# Shaping a minibinder for a Hexamita inflata EF-hand protein

The starting design was an 89-residue minibinder, mostly helical with a short strand, set against an EF-hand protein from Hexamita inflata. All structures and binding changes described here were computed, not measured.

Target: MDRFRRIDQGGKNYIDANDLQVAFSTPASKYPIVGARMLLRLFADGSQMNFEQFVNMSKFIQQVLIAFKRHSPQGMQIAQFRAAIQELGIFIEEQTSISMYQLALDMNNNHFGLLEFQFVVVFLRLGEQLFNSWTGDGDGLLHIGYERMLCLLMWFM

Starting binder: KKITLKEFLKKLKKRFYEKYGKKYGGKNRKFIDEFFEGSEDIFKNDEDEKELEKAAYFNSDNGELKLDFRLFLLLFRLIFQKFFKYLFR

Backbone model:
Amino acid sequence: MDRFRRIDQGGKNYIDANDLQVAFSTPASKYPIVGARMLLRLFADGSQMNFEQFVNMSKFIQQVLIAFKRHSPQGMQIAQFRAAIQELGIFIEEQTSISMYQLALDMNNNHFGLLEFQFVVVFLRLGEQLFNSWTGDGDGLLHIGYERMLCLLMWFM
Amino acid sequence: KKITLKEFLKKLKKRFYEKYGKKYGGKNRKFIDEFFEGSEDIFKNDEDEKELEKAAYFNSDNGELKLDFRLFLLLFRLIFQKFFKYLFR
């Protein structure tokens, strides 16, 4: 509860994207607002996170931290990255892993630390959730027309 | 009746501006224009973009793309990368 109240700037009794951005930023590194929005989409089912949803997000973030620390004593390269996401239950092909790792490097000028790892894990979880949510016709394929594509674009606005 | 990824994006652009053109101006319009301007960038010598273009052609039907999880993650990543400079720096 105390962490929730400290992160909830303005005492709104909910956490929004700006609150999360501030909470995850350091003096040396500003957490991207899009990362905060993805966390809300994954845990809050909207743009406002209540206390129970914050507890669920916090448990997830703790699991991410543990996996990162366990696999990164000398830094995290692609092999350690793959092992860490597998510990988190994320099973993707090697080429996909390389693309996701490179995505994180592009975020921060070839640095791959805890925040970059966290961002990629959230990105992968959200992608999986969205795919499962939109796949419903029994052929195992996501059918994406113009409306769903516009939905994806609006996430970034 | 199959469509290419390029044709899909062109029709998507038209539908966006028909539906939302008056509602989105300023920075949002620039954001969307840059996404659709990058249709040439989808056909770059990036192996992932080439793979998605092939899959979109062979898996398209009735104005829809049909993607498995791997190809969806590829699309999701490519959209994110197009907007990267506006989201992070």
């Amino acid at each position: 509860m105390d962490r929730f109240r400290r992160i909830d700037q303005g005492g709104k009794n909910y956490i929004d994207a700006n609150d999360l951005q501030v909470a995850f930023s350091t003096p040396a590194s500003k957490y991207p607002i899009v990362g905060a929005r993805m966390l809300l989409r994954l845990f809050a089912d909207g743009s406002q996170m209540n206390f129970e949803q914050f507890v669920n997000m916090s448990k997830f973030i703790q699991q991410v931290l543990i996996a990162f620390k366990r696999h990164s004593p000398q830094g995290m390269q692609i092999a350690q990255f793959r092992a860490a996401i597998q510990e988190l239950g994320i099973f993707i092909e090697e080429q996909t892993s390389i693309s996701m790792y490179q995505l994180a490097l592009d975020m921060n000028n070839n640095h791959f630390g805890l925040l970059e790892f966290q961002f990629v894990v959230v990105f992968l979880r959200l992608g999986e959730q969205l795919f499962n949510s939109w796949t419903g016709d029994g052929d195992g394929l996501l059918h994406i027309g113009y409306e769903r594509m516009l939905c994806l674009l609006m996430w970034f606005m | 009746k199959k469509i290419t990824l390029k044709e899909f994006l062109k029709k998507l652009k038209k539908r966006f501006y028909e539906k939302y053109g008056k509602k989105y101006g300023g920075k949002n319009r620039k954001f969307i224009d840059e996404f659709f301007e990058g249709s040439e960038d989808i056909f770059k010598n990036d192996e992932d973009e080439k793979e998605l273009e092939k899959a979109a052609y062979f898996n398209s039907d009735n104005g829809e793309l049909k993607l498995d999880f791997r190809l969806f993650l590829l699309l999701f990543r490519l959209i994110f990368q197009k907007f990267f400079k506006y989201l992070f720096r």

The binder's fourth helix laid F72, F76, I79 and F80 against a hydrophobic target surface that included F123, L152 and F156. Its first helix covered target Y146, M149 and L150, while binder L65 and L67 made backbone hydrogen bonds with target I144 and L142.

Each candidate was built from and compared with the reference, the best design so far. Swaps always name binder residues.

## 1. K23R/F80V/Q81K

This candidate was predicted to be helpful and became the reference. K81 formed a salt bridge with target D106, which glutamine had only grazed. The smaller V80 kept target V34, F119 and F123 but released L103 and F156, and binder F76 now reached F156. R23 merely brushed the target. Charge pairing and easier packing may both have contributed.

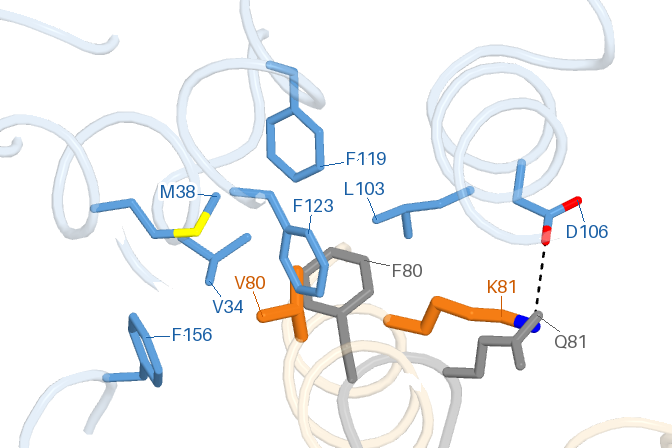
F80V and Q81K near target V34, L103, D106 and F123, with old side chains gray, new ones orange and target residues blue. Throughout, dashed lines are the polar contacts of just the one model drawn; only those that persist from model to model count as bonds in the text.

## 2. F16Y/L67G/Y86F

These swaps brought a large predicted loss, and the binder could no longer be placed reliably. Binder F16 had lain against target L150 and M157, and Y86 against M157. Glycine at 67 may have loosened the strand pairing with target L142, since it favors a flexible backbone.

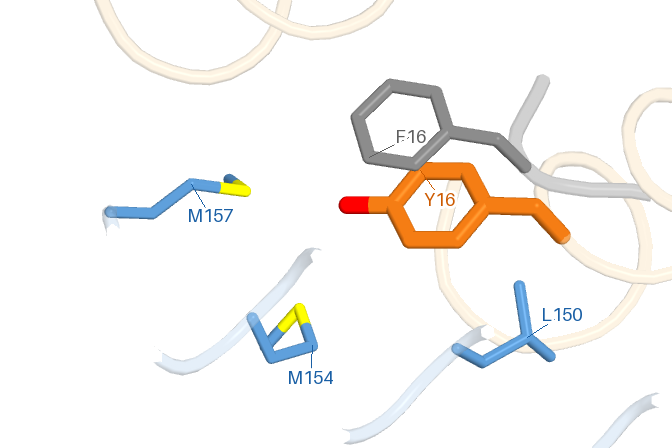
F16Y beside target L150, M154 and M157.

## 3. D48E/F69Y/F76L

The combination was predicted to be harmful. E48 kept the hydrogen bond to target S99, and Y69 still met E128 and F131. L76, however, held only target F123 and L152, giving up L126, G127 and F156. Leucine probably underfilled the space the ring had occupied.

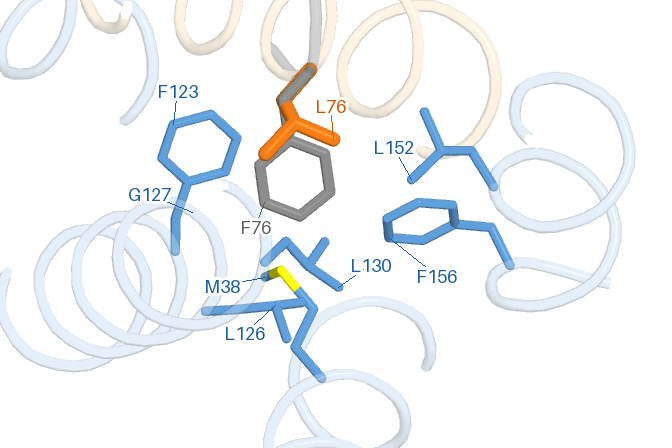
F76L among target F123, L126, L152 and F156.

## 4. F36H/G63L/K66I

A large predicted loss followed. Binder F36 had rested on target L153, whereas the more polar histidine found no lasting partner. L63 only skimmed the target, and I66 touched target L141 and H143. Binder F8 also lost G145, Y146 and M149, suggesting that the first helix had shifted.

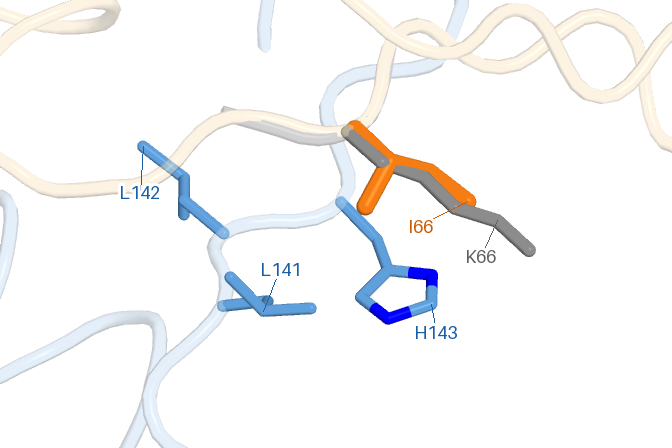
K66I beside target L141, L142 and H143.

## 5. L12Y/F36L/L67P

This candidate was predicted to be very harmful and gave no trustworthy complex. Proline lacks an amide hydrogen and could have disrupted the pairing of binder 67 with target L142. Tyrosine may also have crowded binder L12's site on target Y146, M149 and L150.

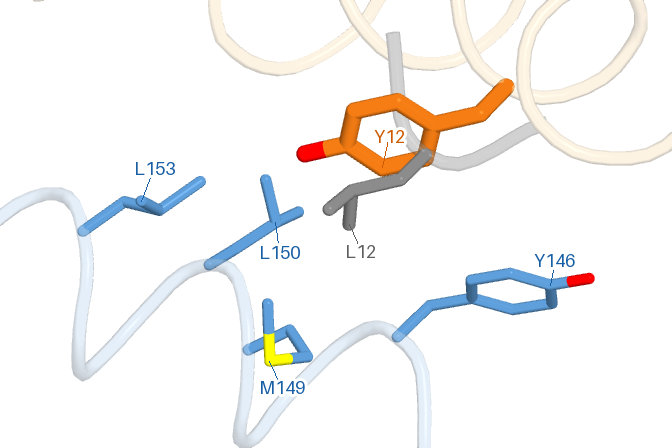
L12Y, laid onto the reference pose, near target Y146, M149 and L150.

## 6. R15N/D68Y/L74F

The result was a large predicted loss, with the binding arrangement left uncertain. Binder R15 had leaned on target Y146, but D68 and L74 had hardly touched the target. These sparse contacts did not explain so large a change.

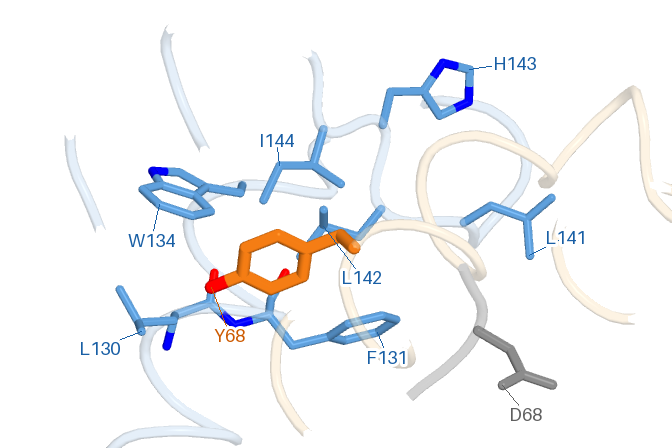
D68Y, laid onto the reference pose, near target F131 and L141.

## 7. R15W/L65A/F83D

Together these were predicted to be harmful. W15 stayed on target Y146, and A65 kept the backbone bond to I144 without leucine's packing. Binder F83 had touched target V34, F156 and M157, while aspartate retained only F156. A short, charged side chain likely suited this greasy patch poorly.

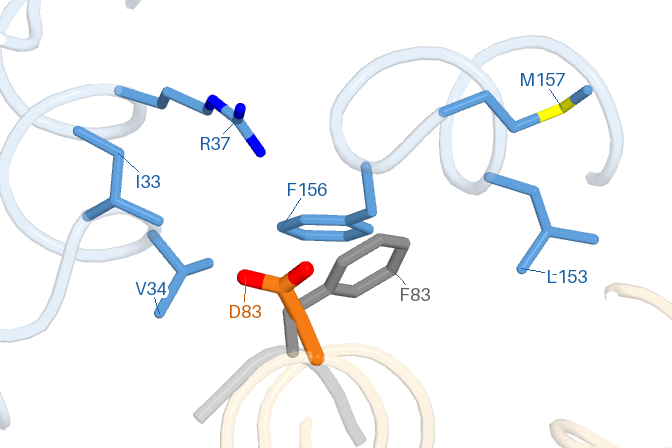
F83D near target V34, F156 and M157.

## 8. E64L/L67I/L75F

This set produced a predicted loss. I67 preserved the backbone bond to target L142 and added packing there, and F75 settled against M149. L64 traded target I144 and G145 for H143, while binder I79 lost M149. The added hydrophobic bulk may have displaced existing contacts.

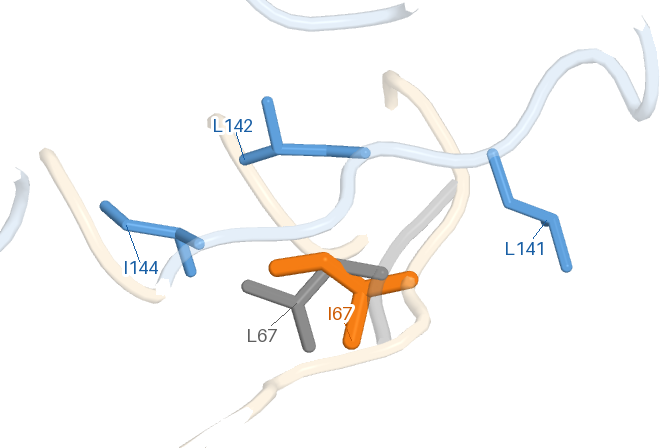
L67I beside target L141, L142 and I144.

## 9. Y20N/L65N/R77H

These swaps were predicted to be strongly harmful, leaving no dependable placement. Binder R77 had bonded to the backbone of target S99, lain along M100, L103 and F123, and paired with D106. Histidine, shorter and mostly neutral, probably could not do all this. The asparagines also replaced side chains that had packed on target M154 and I144.

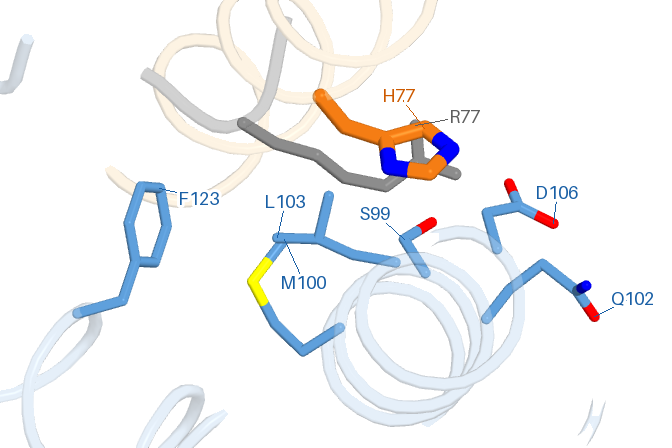
R77H near target S99, L103, D106 and F123.

## 10. F8N/K11M/I32R

The predicted loss was large, and no convincing complex emerged. Binder F8 had covered target G145, Y146 and M149, with K11 also on Y146 and I32 grazing M157. A small polar residue at 8 plausibly weakened the first helix's footing.

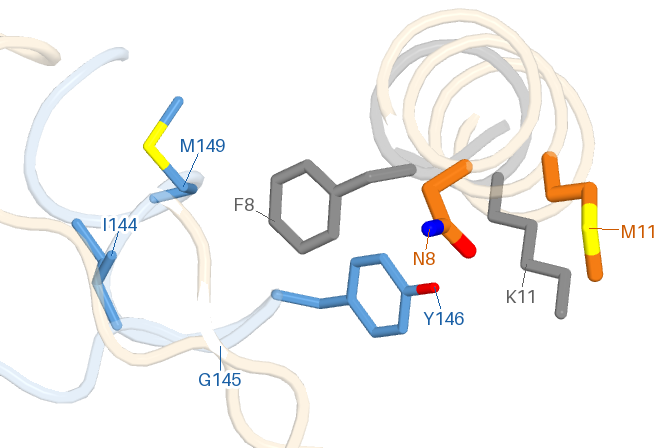
F8N and K11M, laid onto the reference pose, near target G145, Y146 and M149.

## 11. Y20E/L65N/F76I

This candidate showed a large predicted loss. E20 left target M154, and N65 kept its backbone bond to I144 but lost the packing. Like leucine earlier, I76 reached only target F123 and L152, again suggesting that the site favored an aromatic ring.

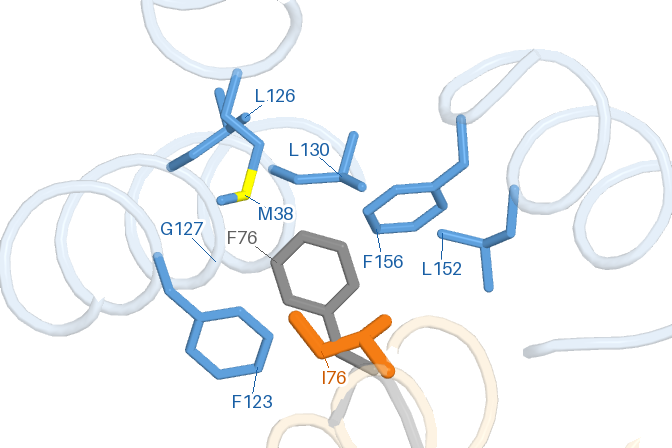
F76I among target F123, L126, L152 and F156.

## 12. D68Q/R77N/I79Y

The trio was predicted to be very harmful. Q68 picked up target L141, and Y79 kept isoleucine's partners, M149, L152 and L153. Of arginine's network, N77 retained only target L103, making the shortened side chain the likeliest cause.

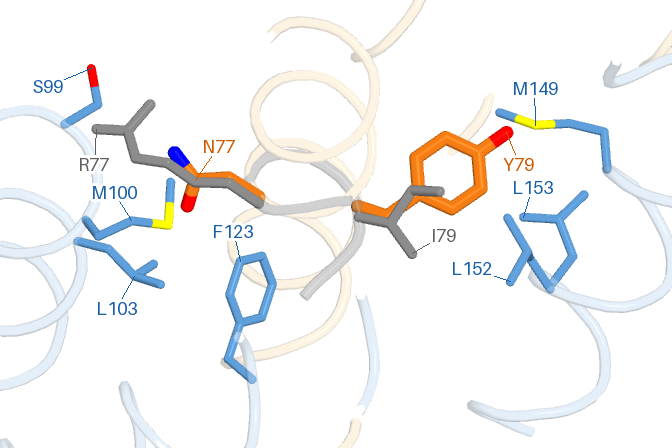
R77N and I79Y near target S99, L103, M149 and L152.

## 13. L65A/D68P/F69Y

These swaps gave a predicted gain, and the candidate became the reference. A65 kept the backbone bond to target I144, on which binder L67 now packed. P68 rested on target L141, which aspartate had only brushed, and Y69 retained E128 and F131.

Proline may have steadied the loop leading into the fourth helix, though its effect was not isolated. L65A and F69Y had each appeared in a predicted loss, so a candidate's outcome need not apply to every swap in it.

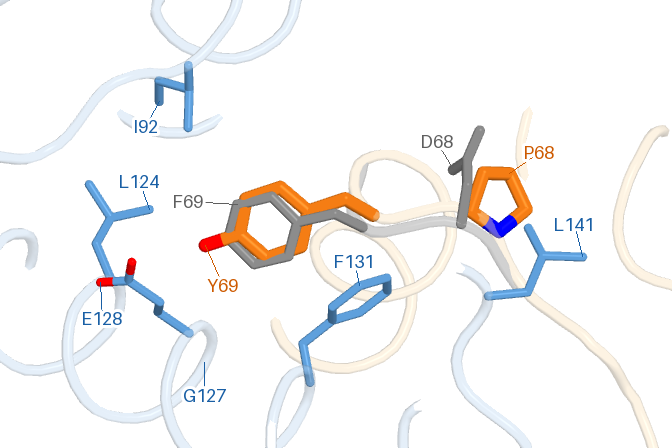
F69Y and D68P near target E128, F131 and L141.

## 14. F76L/R77K/L87N

Against the new reference, this was a large predicted loss. L76 touched only target F123. K77 kept its charge but bonded to target S99 in place of arginine's specific bond to that residue's backbone, and it lost M100. N87 made only glancing contacts. Thinner packing at 76 and 77 probably mattered most.

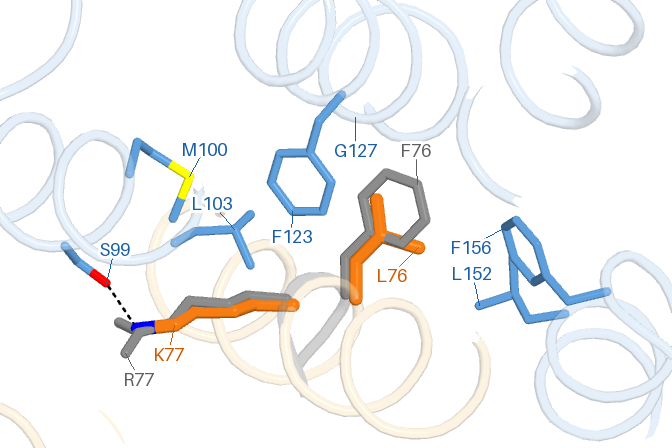
R77K and F76L near target S99, M100, F123 and F156.

## 15. K66V/F83V/F84I

This candidate was predicted to be harmless but no better, so the reference stayed. V66 kept target L141 and H143. V83 held F156 and exchanged L153 and M157 for V34, while I84 gave up P32 and M107. These positions seemed to tolerate smaller hydrophobic residues.

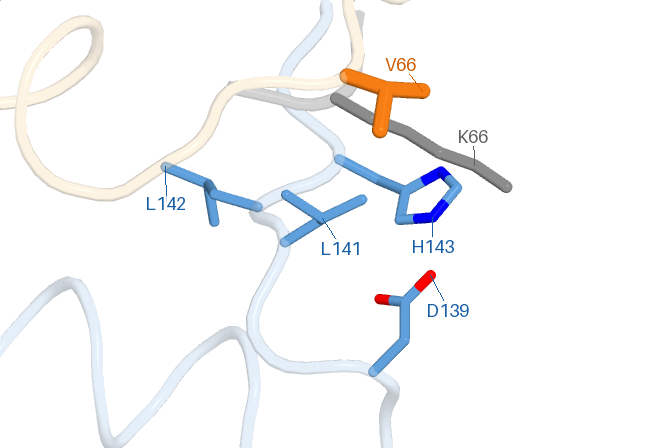
K66V beside target L141 and H143.

## The final design

Candidate 13 was the best overall, carrying K23R/L65A/D68P/F69Y/F80V/Q81K. It had a confidently modelled interface and a large predicted gain over the start.

Final binder: KKITLKEFLKKLKKRFYEKYGKRYGGKNRKFIDEFFEGSEDIFKNDEDEKELEKAAYFNSDNGEAKLPYRLFLLLFRLIVKKFFKYLFR

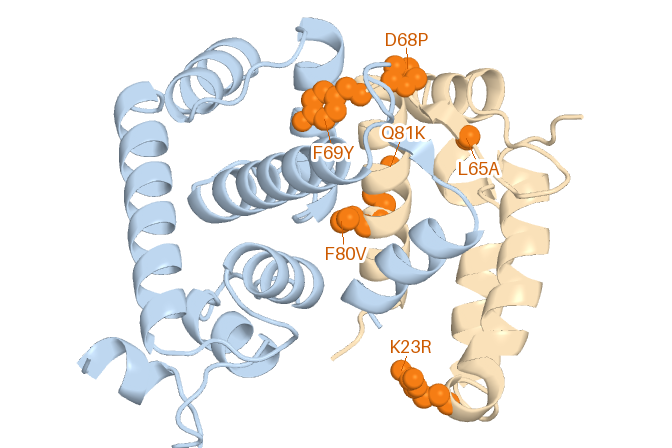
The final complex, with the target pale blue, the binder pale orange and side chains changed from the start as orange spheres.

## What the target wants

Because swaps came in groups, these preferences are inferences. The predictions favored a hydrophobic fourth helix with phenylalanine at binder 76, spanning target F123, L126, L152 and F156. Beside it they favored arginine at 77, reaching target S99, and valine at 80 with lysine at 81, the latter pairing with target D106.

Binder 65 and 67 supplied backbone bonds to target I144 and L142. Alanine sufficed at 65, leucine was preferred at 67, and proline fitted the loop at 68. Binder F8, L12, F16, Y20 and F36 covered the target from Y146 to M157.

The predictions argued against aliphatic residues at 76, shorter substitutes for R77, glycine or proline at 67, and polar replacements at 8, 20, 36 or 83.